Designing a minibinder against PxpA

A phenylalanine juts from a loop of the target, the 5-oxoprolinase subunit PxpA from Actinomycetota, offering an aromatic face among charged neighbours. The starting design, a 64-residue minibinder, sets its helix against this ring.

Target sequence: MVLAAIDLNADLAEEAGDDEALYPFLSSANVCCGRHAGGPEAMTKAVQAAIKHDVVIGAHVGYEDRENFGRFDVEMDYDSLRKLTFDQIHDLLDIVGTQSATMKYVKPHGALYHRIGNDPEQAAAVIDAIAEINPELHVLVPDTEIIKSTAANAGLTVIHEFFADRAYLPEGTLVPRSIPNSVLHDADQISERVLSWLEHGNIAASDGSQVSVDAKSICLHGDTPGAVASAASIYQRCKSAGYEIKSWMDN

Starting binder: MDYYLYFTDGEYFYIDSDGEVLFFNLYDYEEYRGSVEDLTPRQRRFLERTLEYFEEHGRFPDFI

The predicted pose of the binder on its target:
Amino acid sequence: MVLAAIDLNADLAEEAGDDEALYPFLSSANVCCGRHAGGPEAMTKAVQAAIKHDVVIGAHVGYEDRENFGRFDVEMDYDSLRKLTFDQIHDLLDIVGTQSATMKYVKPHGALYHRIGNDPEQAAAVIDAIAEINPELHVLVPDTEIIKSTAANAGLTVIHEFFADRAYLPEGTLVPRSIPNSVLHDADQISERVLSWLEHGNIAASDGSQVSVDAKSICLHGDTPGAVASAASIYQRCKSAGYEIKSWMDN
Amino acid sequence: MDYYLYFTDGEYFYIDSDGEVLFFNLYDYEEYRGSVEDLTPRQRRFLERTLEYFEEHGRFPDFI
């Protein structure tokens, strides 16, 4: 089956790239909630830009570790992480509300994204905070049994992603960032991978084998050199092939 | 085994099998290779934190 539409998401409000140049190509904006980067001013600008470009807004929540950009996992108990998650989402909701917009999803940042895939206590803390705020919110999370079952038990809809700028292992996980060639930088290579994935549901893994990726959204990291060119290439080539860049929320 | 430690997606540390550390900047090909002596304070703190993490956990931090 060939999809007529596909989502493209990127991290915004992290003060780490050319956010404004990305918005024309995105359908979903992961808006940093001020703890791993950015702050209220960056959040306000990101929400305004998302409204201007008709981009769906989601909360990009991270560990409170600005010095390391939320890239180191942190030992936290359930109550502390639940509060940290809740407060971040609530802060973005306040800004979104003042601009008469809505927030539709949550995507954890960096190390938190990985940690909740494998840690039942932290998974529960993050999921419970989201469900307490609004069980209609979708969650972009790793494809692991721990986080999937935790989200399902809380009644949350899970969305999985295809990471257009990352190499995959044969088992369907990402090549760790510490391994050579784990991050892709060439816009033509990236957009060719996206088209192949849209057409076949698979891509070449790091060992040359084919790996299947079941996802409803494409992730592109905005701080990669050439990220704007990659976003533009994905957008243009998908459109030329008969696909629309559009949120899964609008299907 | 060689390692890449991304400070940003375009700025990374390379650690070779002998433990030598080089810094690379994909945004500026004329400065493709640099020594650790040329790091900004933030780049140096990130490298030191990452190496400390490795000493503590036997692996490098990973993130999406």
């Amino acid at each position: 089956m060939v999809l007529a539409a596909i989502d493209l998401n990127a991290d915004l409000a992290e003060e780490a790239g050319d956010d404004e140049a990305l918005y024309p190509f995105l359908s979903s904006a992961n808006v940093c909630c001020g703890r791993h980067a950015g702050g209220p001013e960056a959040m306000t600008k990101a929400v305004q830009a998302a409204i201007k470009h008709d981009v769906v807004i989601g909360a990009h929540v991270g560990y409170e570790d600005r010095e390391n950009f939320g890239r180191f996992d942190v030992e936290m108990d359930y109550d502390s992480l639940r509060k940290l998650t809740f407060d971040q989402i609530h802060d973005l909701l306040d800004i979104v509300g003042t601009q008469s917009a809505t927030m539709k999803y949550v995507k954890p940042h960096g190390a938190l994204y990985h940690r909740i895939g494998n840690d039942p206590e932290q998974a529960a803390a993050v999921i419970d905070a989201i469900a307490e705020i609004n069980p209609e919110l979708h969650v972009l999370v790793p494809d692991t049994e721990i986080i999937k079952s935790t989200a399902a038990n809380a009644g949350l809809t899970v969305i999985h992603e295809f990471f257009a700028d990352r190499a995959y292992l044969p088992e369907g996980t990402l090549v760790p960032r510490s391994i050579p060639n784990s991050v892709l930088h060439d816009a033509d290579q990236i957009s060719e991978r996206v088209l192949s994935w849209l057409e076949h549901g698979n891509i070449a893994a790091s060992d040359g084998s084919q790996v299947s990726v079941d996802a409803k959204s494409i992730c592109l990291h905005g701080d990669t050199p050439g990220a704007v060119a990659s976003a533009a290439s994905i957008y243009q080539r998908c459109k030329s092939a008969g696909y629309e860049i559009k949120s899964w929320m609008d299907n | 085994m060689d390692y890449y430690l991304y400070f940003t997606d375009g700025e990374y540390f390379y650690i070779d099998s002998d433990g030598e550390v080089l810094f690379f900047n994909l945004y500026d090909y004329e400065e493709y290779r640099g020594s650790v002596e040329d790091l900004t304070p933030r780049q140096r703190r990130f490298l030191e934190r990452t190496l400390e993490y490795f000493e503590e956990h036997g692996r490098f931090p990973d993130f999406i």

All structures and outcomes here are computed predictions, and no binding has been measured.

At the start, binder residues Phe46, Arg49, Tyr53 and Pro61 surround that ring, the target's Phe72. The binder's first strand forms backbone hydrogen bonds to target Ser178 and Arg71, and its C-terminal tail reaches target Tyr113, His114 and Phe163. Each trial makes substitutions in the reference, meaning the best binder so far, and is compared with it.

1. Problem: What does Thr50→Ser + Phe63→Tyr do to the starting design? Solution: Predicted affinity increases greatly, and this becomes the reference. In the tail, Tyr63 keeps the ring's contacts with target Arg71, Gly110 and Arg177 and adds Ala111, although its backbone hydrogen bonds to Arg166 and Arg177 disappear. Binder Tyr6 and Arg42 gain hydrogen bonds to target Arg71 and Arg66, respectively. Helix position 50 only grazes target Phe72 either way. Better seating along the target loop may explain the gain, but neither substitution is tested alone.

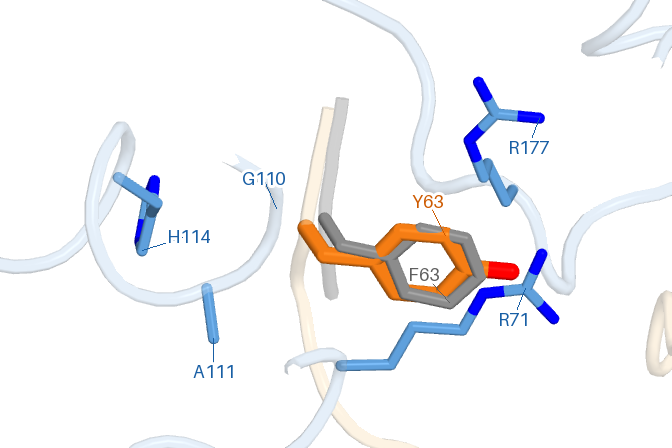
Phe63→Tyr, with the old side chain gray, the new one orange, and target residues including Arg71, Ala111 and Arg177 blue. Only one of the repeated predictions is pictured each time, with dashes for its possible hydrogen bonds; the text goes by what most predictions agree on, which may be fewer bonds.

2. Problem: How does Tyr27→Phe + Arg49→Leu compare with the reference? Solution: It ranks much lower and is set aside. On the third strand, Tyr27 rests against target Pro225, whereas Phe27 finds no lasting contact. In the helix, Leu49 still meets target Phe72, but binder Arg42 loses its packing against target Phe69. Both substitutions remove polar groups, so the hydroxyl, the charge or both may matter.

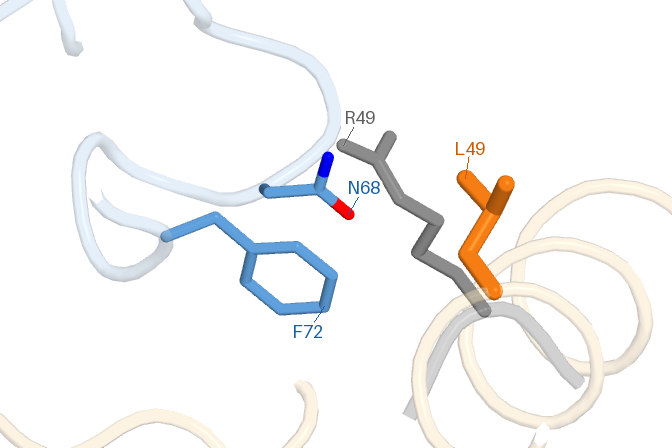
Arg49→Leu beside target Asn68 and Phe72.

3. Problem: What follows from Asp2→Asn + Asp62→Gly + Tyr63→Lys? Solution: Predicted binding is sharply reduced, so the reference stands. The variant cannot be placed reliably on the target, leaving its contacts unknown. Both aspartates had only marginal contacts, while Tyr63 lay against target Arg71 and Arg177. A lysine there could be repelled, and glycine could loosen the tail.

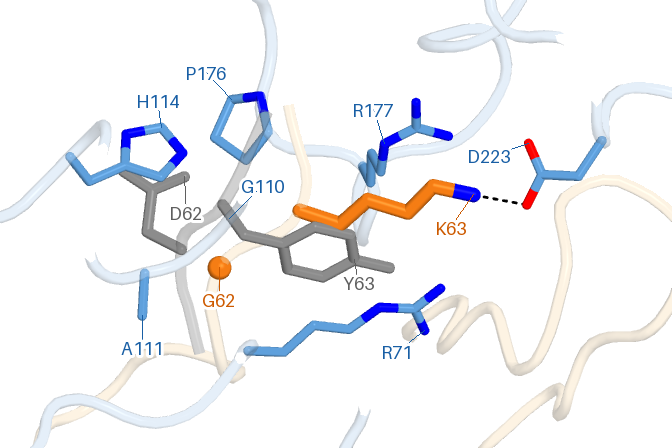
Tyr63→Lys and Asp62→Gly with target Arg71, His114, Pro176 and Arg177.

4. Problem: Where does Arg42→Lys + Tyr53→Trp + Asp62→Thr rank? Solution: Far lower, and it is not kept. Again, no dependable binding arrangement emerges. In the reference helix, Arg42 hydrogen-bonds to the backbone of target Arg66, and Tyr53 both touches target Phe72 and bonds to Asp73. Lysine and tryptophan may not reproduce those geometries, though the tail substitution could also contribute.

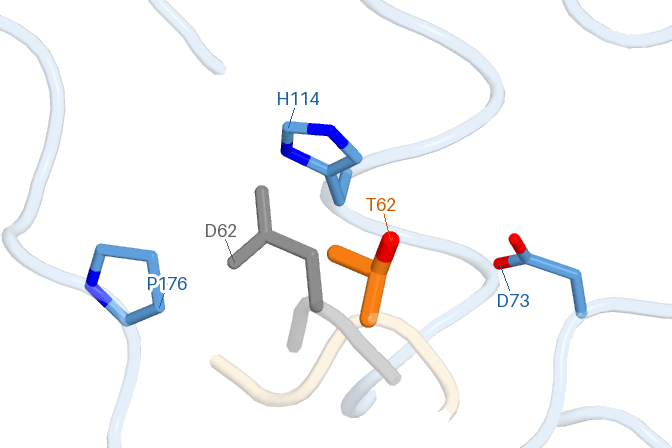
Asp62→Thr near target Asp73, His114 and Pro176.

5. Problem: What is the effect of Tyr6→Leu + Phe46→Lys? Solution: The modelled interaction gets much weaker, and both are dropped. On the first strand, Leu6 loses the tyrosine's packing against target Val183 and its backbone hydrogen bond to Arg71. In the helix, Lys46 gives up light contacts with target Asn68, Phe69 and Phe72, and binder Arg42 also lets go of that loop. A new salt bridge from binder Arg49 to target Glu67 apparently cannot compensate.

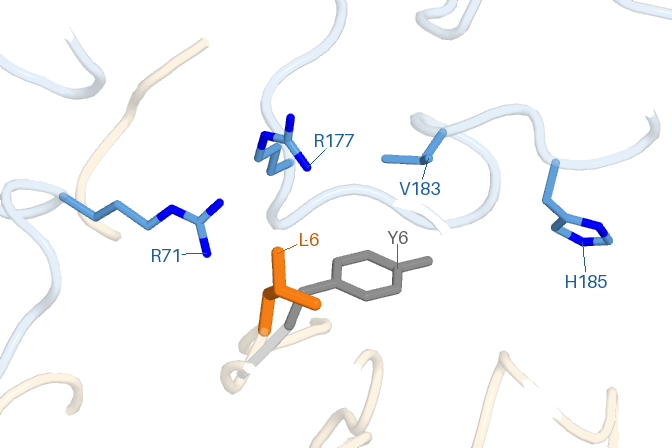
Tyr6→Leu among target Arg71, Arg177, Val183 and His185.

6. Problem: How does the binder fare with Tyr3→Gln + Ile64→Phe? Solution: It is predicted to bind far more weakly, and the reference stays. Gln3, on the first strand, gains a hydrogen bond to target Ser178 but loses Ile179. Terminal Phe64 reaches target His114 and Leu174, yet lacks isoleucine's contact with Gly110 and backbone hydrogen bonds to Arg166 and Arg177. The bulky ring may displace the chain end from these partners.

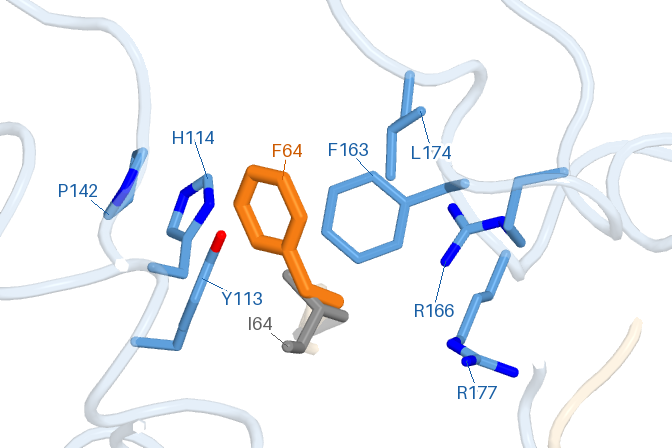
Ile64→Phe with target Tyr113, His114, Phe163 and Leu174.

7. Problem: What happens with Tyr3→Ile + Pro61→Ala? Solution: Predicted affinity decreases, so neither is retained. Tyr3 lay across target Ser178 and Ile179, while Ile3 merely brushes Ser178. Ala61 preserves the contact with target Phe72, but binder Arg42 slips off target Phe69. Lost aromatic surface or a more flexible tail could be responsible.

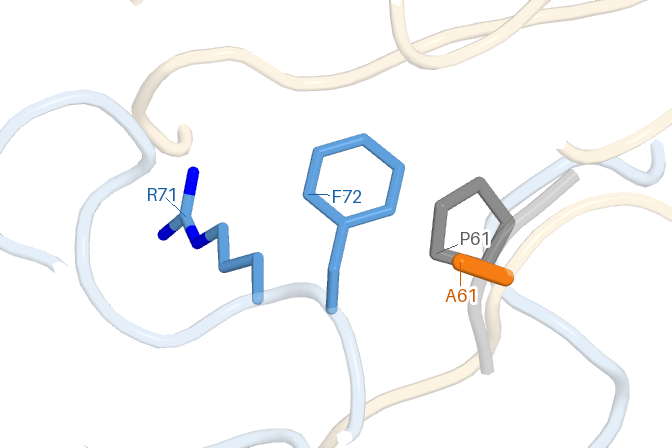
Pro61→Ala next to target Arg71 and Phe72.

8. Problem: What comes of Tyr6→Phe + Arg49→Met? Solution: Predicted binding is greatly reduced, leaving the reference in place. Phe6 loses the backbone hydrogen bond to target Arg71 and most of the contact with Val183. Met49 keeps target Phe72 and adds Asn68. Together with trials 2 and 5, this suggests that hydrophobic bulk cannot replace the polar ends of binder Tyr6 or Arg49, though neither effect is isolated.

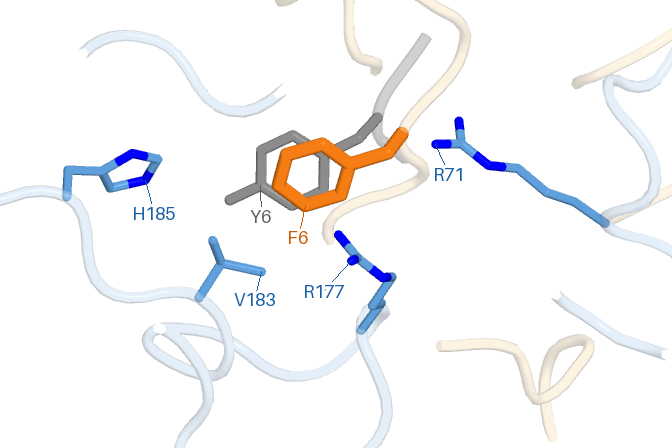
Tyr6→Phe alongside target Arg71, Arg177 and Val183.

9. Problem: How does Tyr27→Asp + Ile64→Val affect the interaction? Solution: The modelled interaction gets stronger, making this the reference. Val64 retains packing against target Gly110, Tyr113 and Phe163 and adds His114. Its backbone now hydrogen-bonds to target Gly110 and His114, keeping Arg177 and releasing Arg66. The smaller side chain may let the terminus settle closer. Asp27 largely loses target Pro225, which suggests that contact is dispensable at this position.

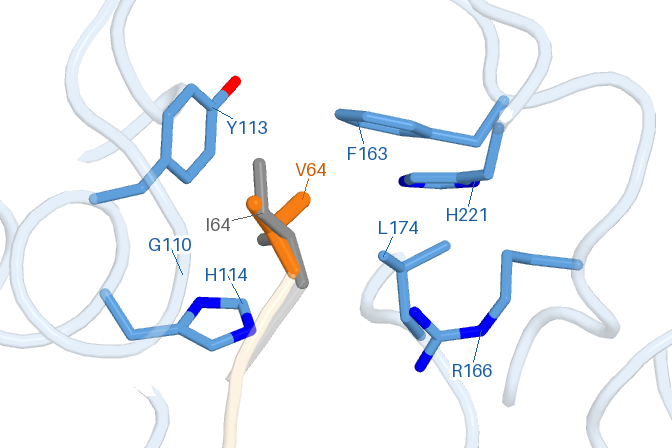
Ile64→Val among target Gly110, Tyr113, His114 and Phe163.

10. Problem: What does Asp2→Glu + Asp9→Asn do? Solution: Predicted binding is essentially unchanged, and the reference is kept. Both positions lie in binder loops. Glu2, like the aspartate, only skims target Ser178 and Pro180. Position 9 goes from no stable contact to a faint one with target Ala16 and Gly17. Such peripheral contacts plausibly count for little.

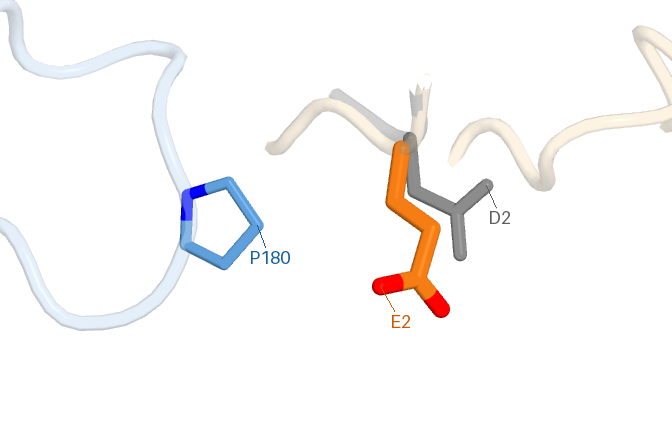
Asp2→Glu near target Pro180.

11. Problem: Where does Asp9→Asn + Gly10→Ala + Pro61→Met place the design? Solution: It ranks lower and is discarded. Asn9 now hydrogen-bonds to target Arg177, Asp223 and Thr224, Ala10 presses more closely on Pro225, and Met61 adds Asp73 to the Phe72 contact. However, binder Phe7, Thr8 and Arg42 all lose target Phe69. The new bonds may come at the expense of more valuable packing.

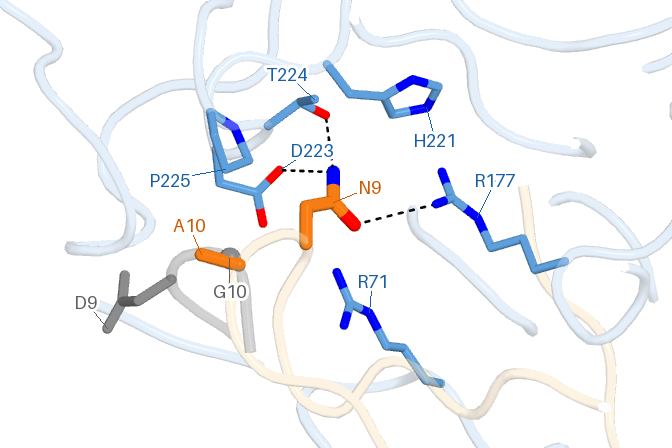
Asp9→Asn and Gly10→Ala by target Arg177, Asp223, Thr224 and Pro225, with the old binder overlaid on the new pose.

12. Problem: What results from Asp9→Asn + Leu26→Glu + Tyr29→Gly? Solution: Predicted affinity increases, and all three enter the reference. On the third strand, Glu26 meets target Pro225 as leucine did. Asn9 just grazes target Gly17, loop position 29 has no persistent contact before or after, and binder Tyr63 loses target Ala111. These contacts do not explain the gain.

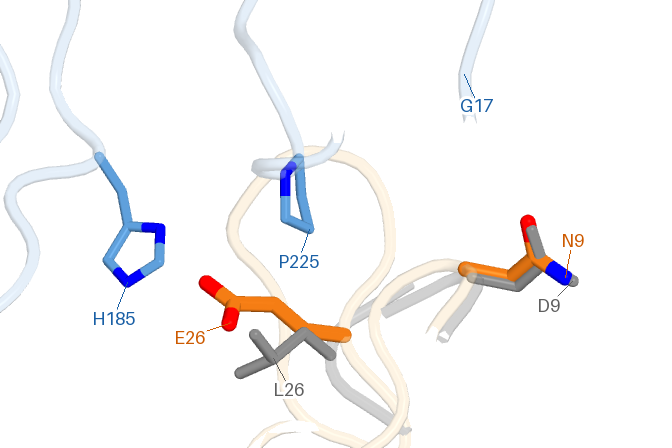
Leu26→Glu and Asp9→Asn with target Gly17, His185 and Pro225.

13. Problem: How does the design respond to Tyr63→Phe + Val64→Phe? Solution: It is predicted to bind more weakly, so the reference holds. Phe63 keeps the tyrosine's partners and adds target Ala111. Phe64 reaches target Leu174 but forfeits packing against Gly110 and the backbone hydrogen bonds to Gly110 and His114. As in trial 6, a terminal ring seems to compromise backbone anchoring.

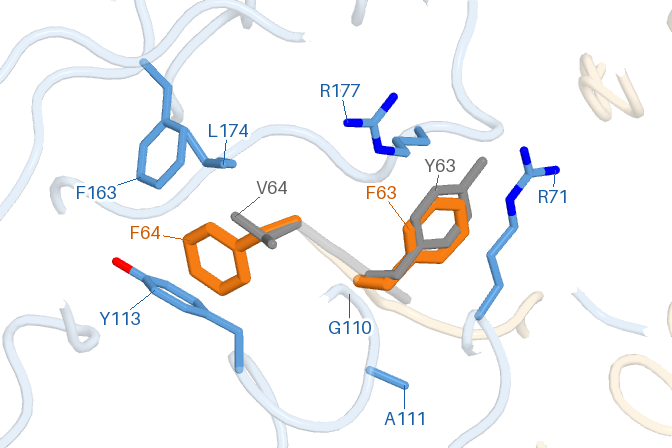
Val64→Phe and Tyr63→Phe amid target Arg71, Gly110, Tyr113, Phe163 and Leu174.

14. Problem: What is the outcome of Tyr3→Val + Phe7→Val? Solution: Predicted affinity decreases steeply, and neither is carried forward. Val3 loses target Ile179 and scarcely reaches Ser178. Val7 loses both the packing against target Phe69 and the backbone hydrogen bond to Arg71. Valine generally suits a strand, but here it appears too short to cover what the rings did.

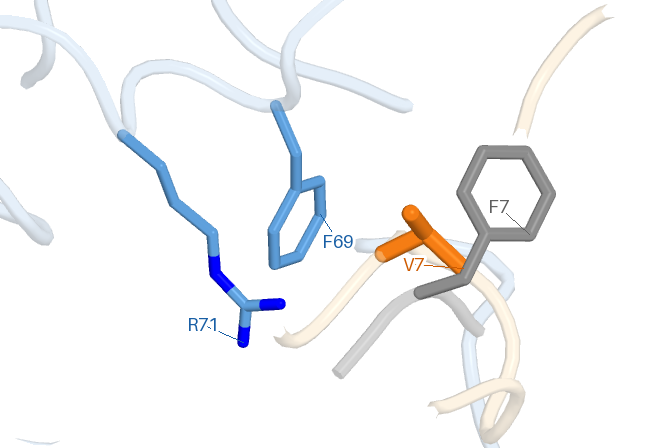
Phe7→Val beside target Phe69 and Arg71.

15. Problem: How does Tyr53→Lys + Val64→Ser compare? Solution: Predicted binding is reduced, and the reference remains. Lys53 still touches target Phe72 but lacks the hydrogen bond to Asp73. Ser64 stays against target Tyr113 and Phe163 and hydrogen-bonds to Gly110, Arg166, Arg177 and His221, yet both it and binder Asp62 lose target His114. The added polar bonds may not repay the loss of valine's nonpolar surface or tyrosine's ring and hydroxyl.

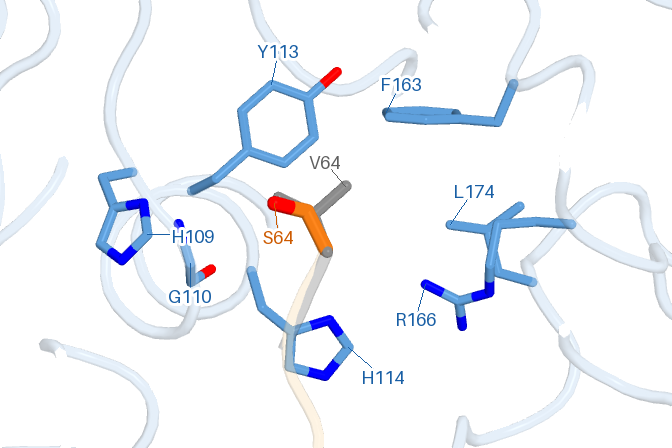
Val64→Ser with target Gly110, Tyr113, His114, Phe163 and Arg166.

The best design overall comes from trial 12. It carries Asp9→Asn + Leu26→Glu + Tyr27→Asp + Tyr29→Gly + Thr50→Ser + Phe63→Tyr + Ile64→Val, ranks far higher than the start, and has a confidently predicted interface.

Final binder: MDYYLYFTNGEYFYIDSDGEVLFFNEDDGEEYRGSVEDLTPRQRRFLERSLEYFEEHGRFPDYV

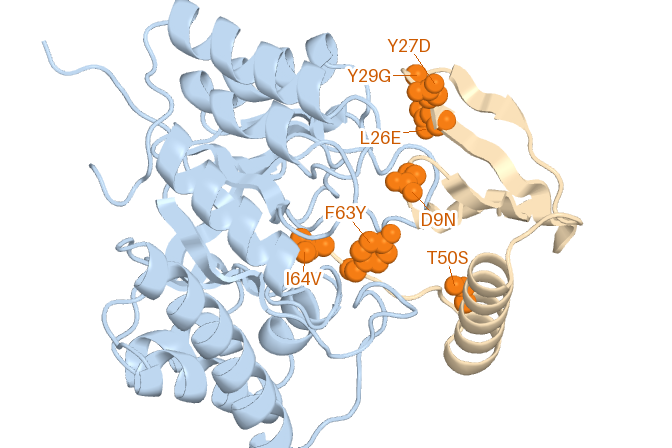
The whole final complex, with the target pale blue, the binder pale orange, and side chains that differ from the start as orange spheres.

What does this target want? Every trial combines substitutions, so the preferences are inferred. On the binder's first strand, the predictions favor aromatic residues: Tyr3 against target Ser178 and Ile179, Tyr6 against Val183, and Phe7 against Phe69, supported by backbone hydrogen bonds to Ser178 and Arg71. Around target Phe72 they favor binder Phe46, Arg49, Tyr53 and Pro61, with binder Arg42 bonding to the same loop. In the tail they favor Tyr63 against target Arg71 and Arg177, followed by a small hydrophobic Val64 that leaves its backbone free to bond.

The predictions disfavor a bulky ring or serine at the binder's terminus, lysine in place of interface aromatics, smaller side chains on the first strand, and nonpolar replacements for binder Tyr6 or Arg49. They also caution against gaining hydrogen bonds at the cost of packing against target Phe69.